Scientist: The target is a neuropeptide from Pentatominae: MFQGLSRKNMTFIERLELEFAQNYLKIHELIEKWQDTLERSRPSNLRFLDNLTTTLEYASTLLYGDLTDFKKMLDSYVAPPDGEQDVQLDALVSIWESIQPHVRVVEAAFQNIYKLL

The starting binder is a nanobody: QVQLVQSGGGLVQAGGSLRLSCAASVRTFFIYKMGWYRQAPGKQRELVADIKSAGKTNYADSGKGRFTISRDNAKNTVYLQMNRLKPEDTAVYYCHALGFRRRGGEAWGQGTQVTVSS

Predicted starting complex, target first:
């Protein structure tokens, strides 16, 4: 039974966990850098970014929801019996791919803000 | 707009402990840097500790080693555990939140009195 479990499936789950952690940390680092910038800047100097930062707060909140839901699904993964299709892993991979454009949009928005400073 | 509601505090003898809590009414709690400040009579408000969205902490020297800040993102709550309290810790303690903007994204709690008797 245990030798019949595909170590390739466990390796894919570990890869998803690593990618999740890397993206999660990157987004938090961008958030923290912005908050540091806000604390060091005169309030009037940053008011022109209020519309952008409001939109970014909303987008970041939606992304956090997606990341949180993905993490719960990832943590609930159970490898299927030997010889069965790993439907749960297929779903996890598909969901993770659907999240990536949102990660890229949020990341790019932060980088664009930093270029304007 | 973020609303912050504090609980905890009170009177305690020197050497004692207190735990302060602060609940935030916001769905975006995870993006906020949360903090605790205090203001003693006749003094300016000063940082005690803060904690960033990913949990990285920063402590002022006055409470380092005795105070612990923590957050529970599922409960939208930040805590300050204060151990080995000294009379010098007597102050009004304020919860603070900072998001992506000062206007509409910065908030203060109502304050709670901590009194440490010798």
């Amino acid at each position: 039974m245990f030798q019949g479990l595909s170590r390739k499936n466990m390796t894919f789950i570990e890869r998803l966990e690593l990618e999740f952690a890397q993206n999660y940390l990157k987004i938090h680092e961008l958030i923290e850098k912005w908050q540091d910038t806000l604390e060091r800047s005169r309030p009037s100097n940053l008011r022109f970014l209020d519309n952008l930062t409001t939109t970014l707060e909303y987008a970041s909140t939606l992304l956090y929801g997606d990341l949180t839901d993905f993490k719960k699904m990832l943590d609930s993964y159970v490898a299927p019996p030997d010889g069965e299709q790993d439907v749960q892993l297929d779903a996890l991979v598909s969901i993770w791919e659907s999240i990536q454009p949102h990660v890229r949009v949020v990341e790019a928005a932060f980088q664009n803000i930093y270029k304007l400073l | 707009q973020v609303q912050l509601v504090q609980s905890g505090g009170g009177l305690v003898q020197a050497g004692g402990s207190l735990r302060l809590s602060c609940a935030a009414s916001v769905r975006t709690f995870f993006i906020y840097k949360m903090g605790w400040y205090r203001q003693a009579p006749g003094k300016q408000r000063e940082l005690v500790a803060d904690i960033k969205s990913a949990g990285k902490t920063n402590y002022a020297d006055s409470g380092k080693g005795r105070f612990t800040i923590s957050r529970d993102n599922a409960k939208n709550t930040v805590y300050l555990q204060m151990n080995r309290l000294k009379p010098e810790d007597t102050a009004v303690y304020y919860c603070h939140a900072l998001g992506f903007r000062r206007r509409g994204g910065e908030a203060w709690g109502q304050g709670t009195q901590v009194t440490v008797s010798s």

Numbering runs sequentially along each chain, without an antibody scheme. Where do they meet?

Colleague: On a helical face of the target, where acidic Glu32, Asp36, Glu39 and Glu57 surround nonpolar Ile31, Trp34 and Leu38, with Tyr64 to one side. All three binder CDR loops make contact. Every structure and binding effect here is inferred by computation, not observed.

Scientist: Tell me plainly whether R102K helps or harms binding.

Colleague: It helps, by prediction, and becomes the incumbent. In CDR3, arginine lies against target Leu38 and Pro43 and hydrogen-bonds to Glu39's backbone. Lysine keeps Pro43 and bonds to Ser41's backbone instead. Its smaller charged tip may fit this edge better.

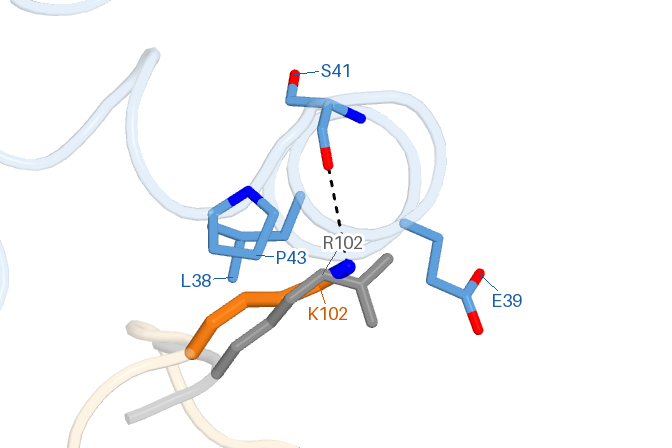
R102K near target Leu38, Glu39, Ser41 and Pro43, with the old side chain gray, the new orange and target residues blue. Only one of the repeated predictions is pictured each time, with dashes for its possible hydrogen bonds; only those that persist from model to model count as bonds in the text.

Scientist: Is binding stronger or weaker with R27Y/K33R/L98V/F100S?

Colleague: Much weaker in the prediction, with no reliable placement. In the incumbent, Arg27 grazes target Thr61, Lys33 pairs with Glu39, Leu98 rests on Leu38, and Phe100 sits against Ile31 and Trp34. Serine cannot fill that ring's space, but any of the four substitutions could contribute.

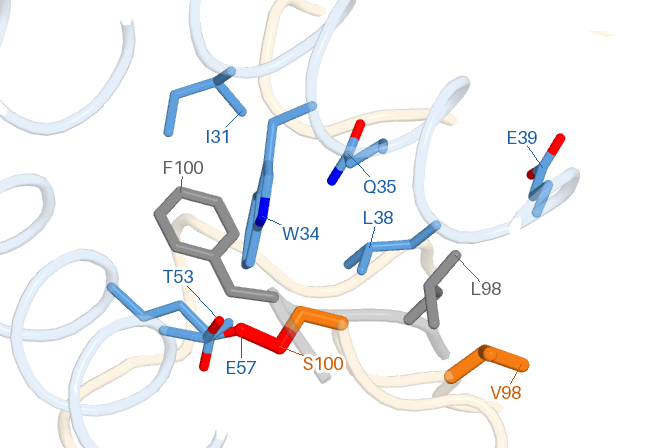
F100S and L98V near target Ile31, Trp34, Leu38 and Glu39.

Scientist: What happens to binding with I31L/Y32G?

Colleague: It likely falls sharply, and the model finds no convincing pose. In CDR1, the binder's Ile31 touches target Glu57 and Ser60, while Tyr32 hydrogen-bonds to Glu57. Leucine is a mild change; glycine removes that bonding group and may loosen the loop.

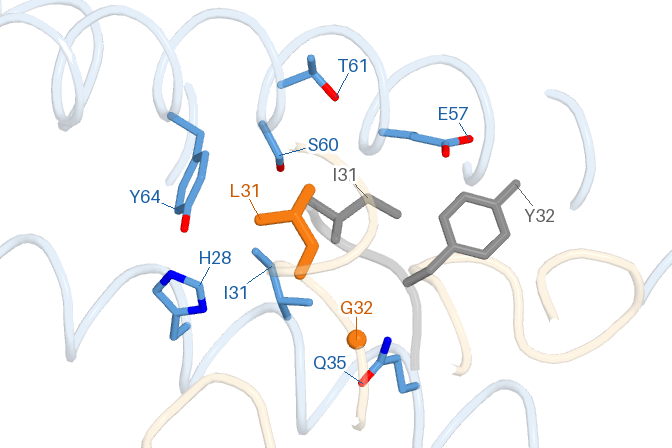
I31L and Y32G near target Gln35, Glu57 and Ser60.

Scientist: In which direction does F30Y/I31N/Y32N/A54S push predicted binding?

Colleague: Steeply downward, leaving the pose uncertain. The incumbent's Phe30 lies against target Tyr64, and its Ala54 against His28. Making those and position 31 more polar while removing Tyr32's ring may cost too much nonpolar packing.

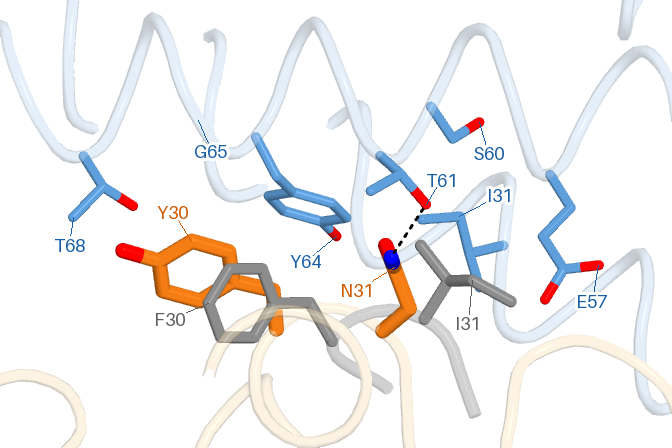
I31N and F30Y near target Glu57, Ser60 and Tyr64.

Scientist: What verdict would you give R27Y/R103S?

Colleague: Strongly unfavourable in the model, with no dependable pose. The contacts don't explain it: binder Arg27 hardly reaches the target, and Arg103 sits beside target Arg47, a like charge.

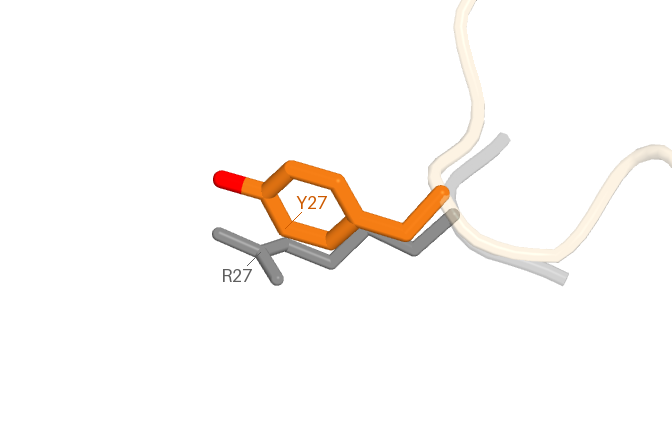
R27Y, with the variant laid onto the earlier pose and no target residue close enough to draw.

Scientist: Help me understand how R27Y/I31L affects recognition.

Colleague: Predicted recognition improves, so this is the new incumbent. Tyr27 settles against target Thr61. Leu31 keeps the backbone bond to Gln35 and reaches the target's Ile31, while binder Phe30 gains target Ile27 and Ile31. That extra packing may outweigh the hydrogen bonds lost by binder Thr28 and Ser53. Both substitutions appeared in earlier losses, which casts suspicion on their companions there.

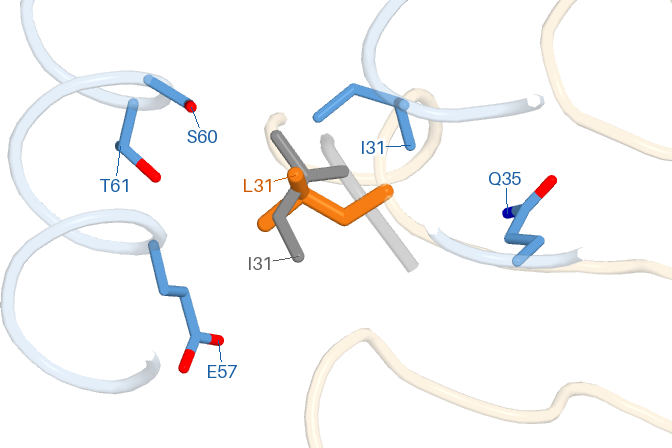
I31L near target Ile31, Gln35 and Glu57.

Scientist: Does Y32G/F100L help or harm?

Colleague: It harms predicted binding badly. Leu100 keeps target Ile31 and Glu57 but loses Phe100's contacts with Trp34, Thr53, Leu56 and Phe110. Binder Phe30 also loses packing. Tyr32 only brushes target Gln35 here, so any role it has may be in shaping the loops.

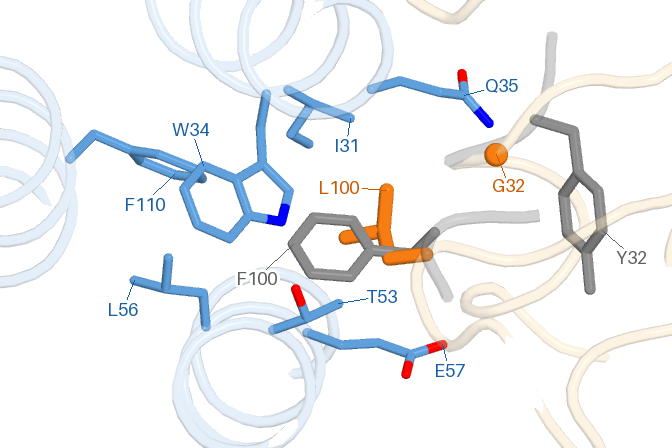
F100L and Y32G near target Ile31, Trp34, Glu57 and Phe110.

Scientist: Pick the word for Y32V/F100R: stronger or weaker?

Colleague: Weaker, by a wide predicted margin, and without a trustworthy pose. Arginine would bring charge into Phe100's largely nonpolar niche, and valine again removes the binder's Tyr32 ring.

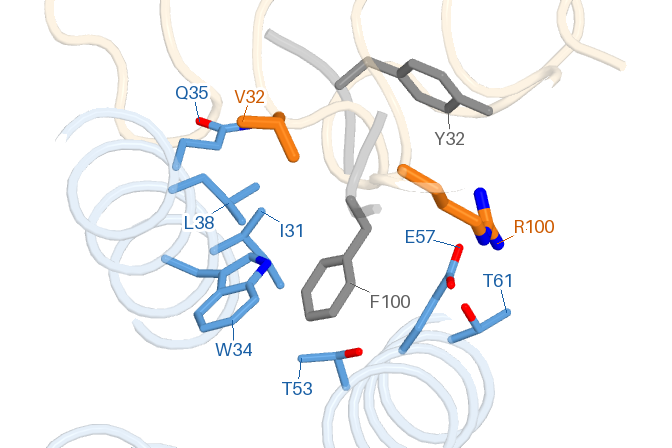
F100R and Y32V laid onto the earlier pose, near target Ile31, Trp34 and Gln35.

Scientist: What becomes of binding with F30Q/K52Y/F100I/R103Y?

Colleague: It likely drops a long way. Gln30 hydrogen-bonds to target Tyr24 but gives up Phe30's packing on Ile27 and Ile31. Tyr52 turns Lys52's salt bridges with target Asp36 and Glu39 into hydrogen bonds. Ile100 loses target Trp34, and Tyr103 only skims Leu46. The new polar contacts apparently cannot repay those losses.

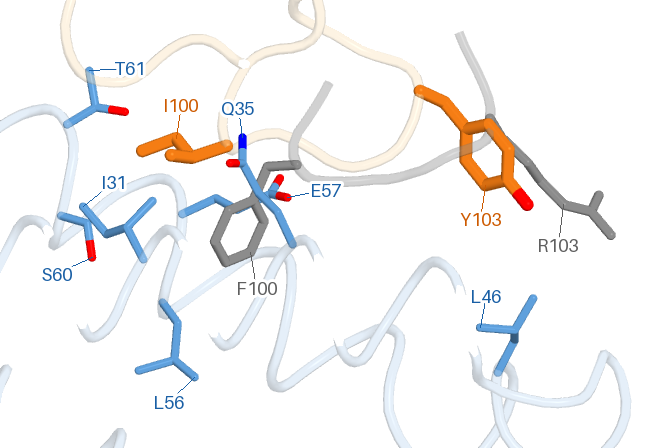
F100I and R103Y near target Ile31, Leu46 and Glu57.

Scientist: Which way does T28I/K52L/A54N/F100D push binding?

Colleague: Far downward, the model suggests, with no settled pose. Binder Thr28 contributes little contact, but Leu52 cannot form salt bridges, Asn54 may crowd target His28 and Glu32, and Asp100 would bury a negative charge near Glu57.

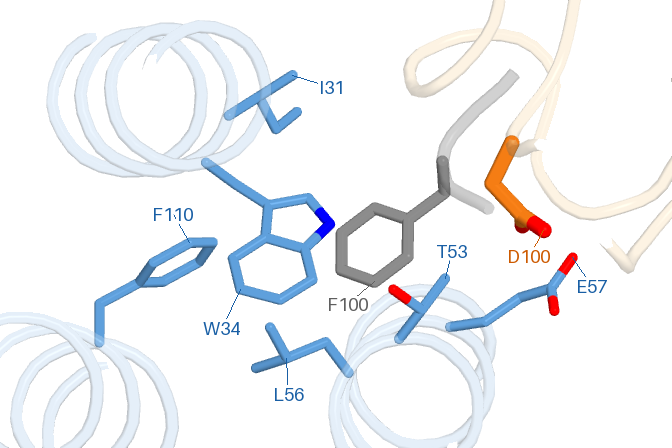
F100D near target Ile31, Trp34 and Glu57.

Scientist: Your verdict on R101S?

Colleague: Neutral; predicted binding is flat, and the incumbent stays. Binder Arg101 hydrogen-bonds to target Thr54 and forms a salt bridge with Glu57, whereas serine barely reaches Thr53 and Glu57. Perhaps those bonds only just repay the cost of taking arginine out of water.

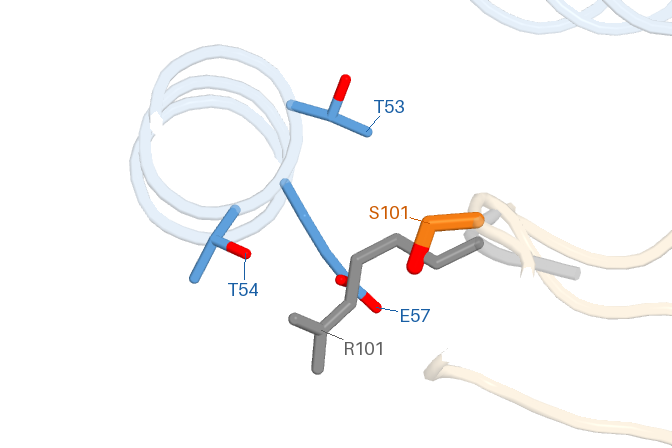
R101S near target Thr53, Thr54 and Glu57.

Scientist: I wonder how K56R affects recognition.

Colleague: It looks essentially the same in the model, so the incumbent holds. This CDR2 lysine already pairs with target Asp36. Arginine adds a salt bridge to Glu32, but the charge is unchanged, which may explain the flat result.

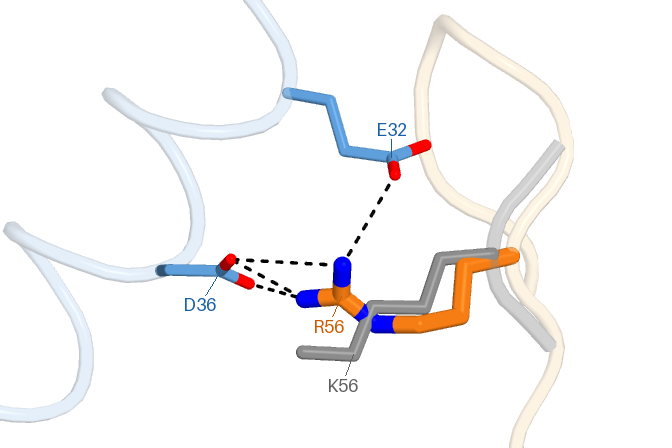
K56R near target Glu32 and Asp36.

Scientist: Plainly, does Y32R/F100Q help or harm?

Colleague: It is predicted to do heavy harm, and no clear pose emerges. The binder loses two aromatic rings, and polar glutamine is probably a poor partner for target Ile31, Trp34 and Leu56.

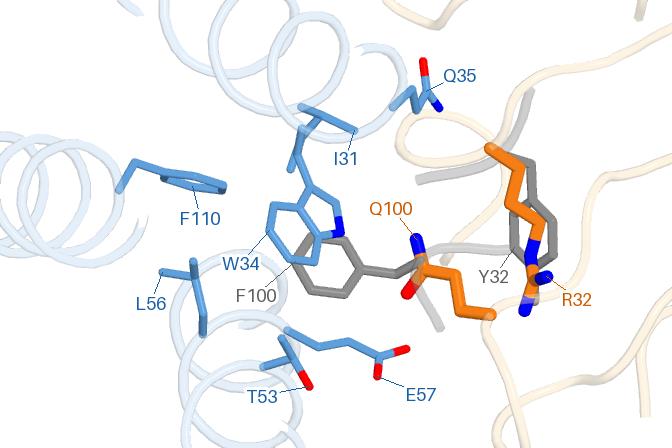
F100Q and Y32R laid onto the earlier pose, near target Ile31, Trp34 and Leu56.

Scientist: Stronger or weaker with A54I/G55D?

Colleague: Far weaker, as computed, with the placement unresolved. Binder Ala54 and Gly55 both hydrogen-bond to target Glu32 through their backbones. Isoleucine may be too bulky for that close approach, and aspartate would face a like charge.

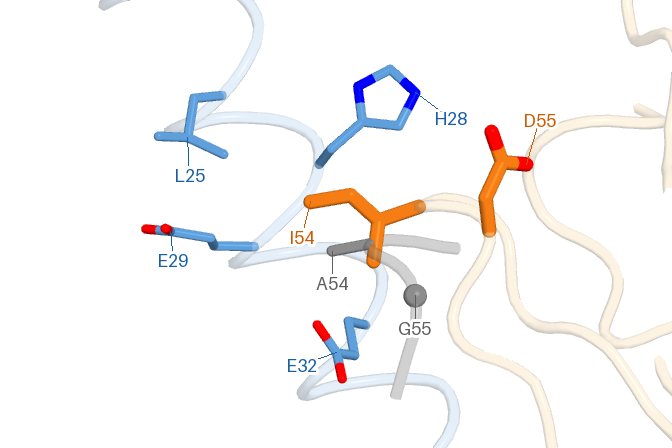
A54I and G55D near target His28, Glu29 and Glu32.

Scientist: What happens with T28R/L31R/K33D/F100L?

Colleague: Binding likely plunges, and no credible pose remains. Position 28 has little contact to lose, but Arg31 puts charge beside the target's Ile31, and Asp33 would repel Glu39, its former partner. Leu100's share cannot be separated.

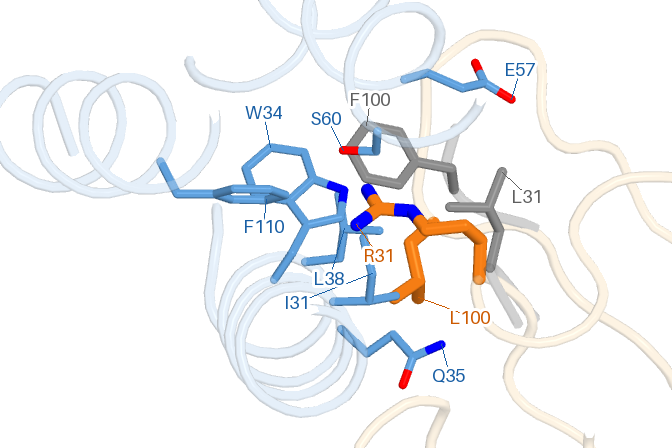
F100L and L31R laid onto the earlier pose, near target Ile31, Trp34 and Glu57.

Scientist: Where does F100D/R103E push binding?

Colleague: Sharply downward in the prediction, again without a firm pose. Binder Arg103 has no lasting contact, but both substitutions make CDR3 more negative against an acidic face, and aspartate forfeits Phe100's packing.

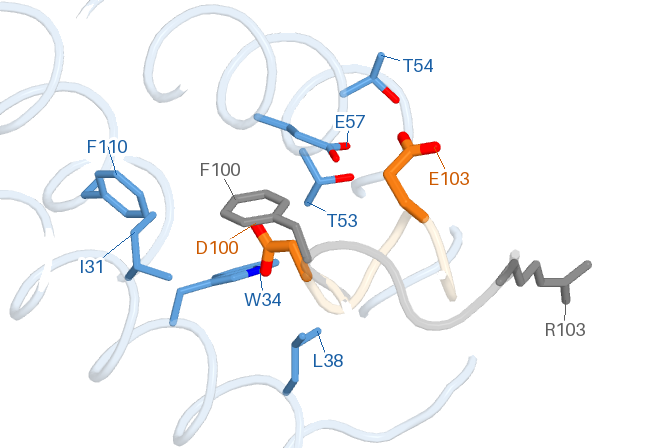
F100D and R103E near target Ile31, Trp34 and Glu57.

Scientist: What verdict would you give K56R/T57A/F100L/R101S?

Colleague: Favourable; predicted binding goes up, and this candidate becomes the incumbent. Arg56 bridges target Glu32 and Asp36, Ala57 stays clear of the target, and Ser101 hydrogen-bonds to Glu57. Leu100 keeps target Ile31, Trp34 and Thr53, trading Leu56, Glu57 and Phe110 for Gln35 and Leu38. K56R and R101S were each neutral alone, so the gain may come from F100L, T57A or the combination. Leucine evidently can suit position 100, here with binder Tyr32 and Lys33 intact.

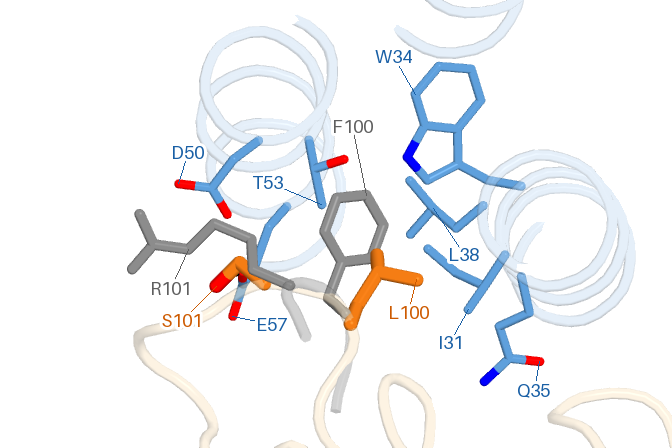
F100L and R101S near target Ile31, Trp34, Leu38 and Glu57.

Scientist: Which design is best overall?

Colleague: That one, with a confidently modelled interface and far better predicted binding than the start. It carries R27Y/I31L/K56R/T57A/F100L/R101S/R102K: QVQLVQSGGGLVQAGGSLRLSCAASVYTFFLYKMGWYRQAPGKQRELVADIKSAGRANYADSGKGRFTISRDNAKNTVYLQMNRLKPEDTAVYYCHALGLSKRGGEAWGQGTQVTVSS

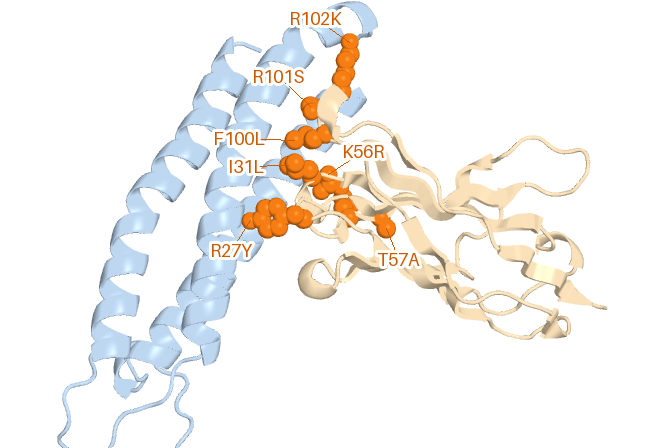
The final complex, target pale blue and binder pale orange, with side chains that differ from the start as orange spheres.

Scientist: So what does this target want from a binder?

Colleague: The predictions favor nonpolar side chains around the target's Ile31: binder Phe30, Leu31, and leucine or phenylalanine at 100, which also covers Trp34. Binder Tyr27 finishes against target Tyr64, hydrogen-bonding to Thr68 and Gly65's backbone. They favor positive charge at binder 33, 52 and 56, facing target Glu32, Asp36 and Glu39, with small residues at 54 and 55. Position 101 accepts serine or arginine, and lysine is preferred at 102.

They argue against polar or charged residues at 100, acids facing the acidic patch, and replacing binder Tyr32 or Arg103 despite their sparse contacts. Those warnings all come from combined substitutions, so the blame on any single one remains an inference.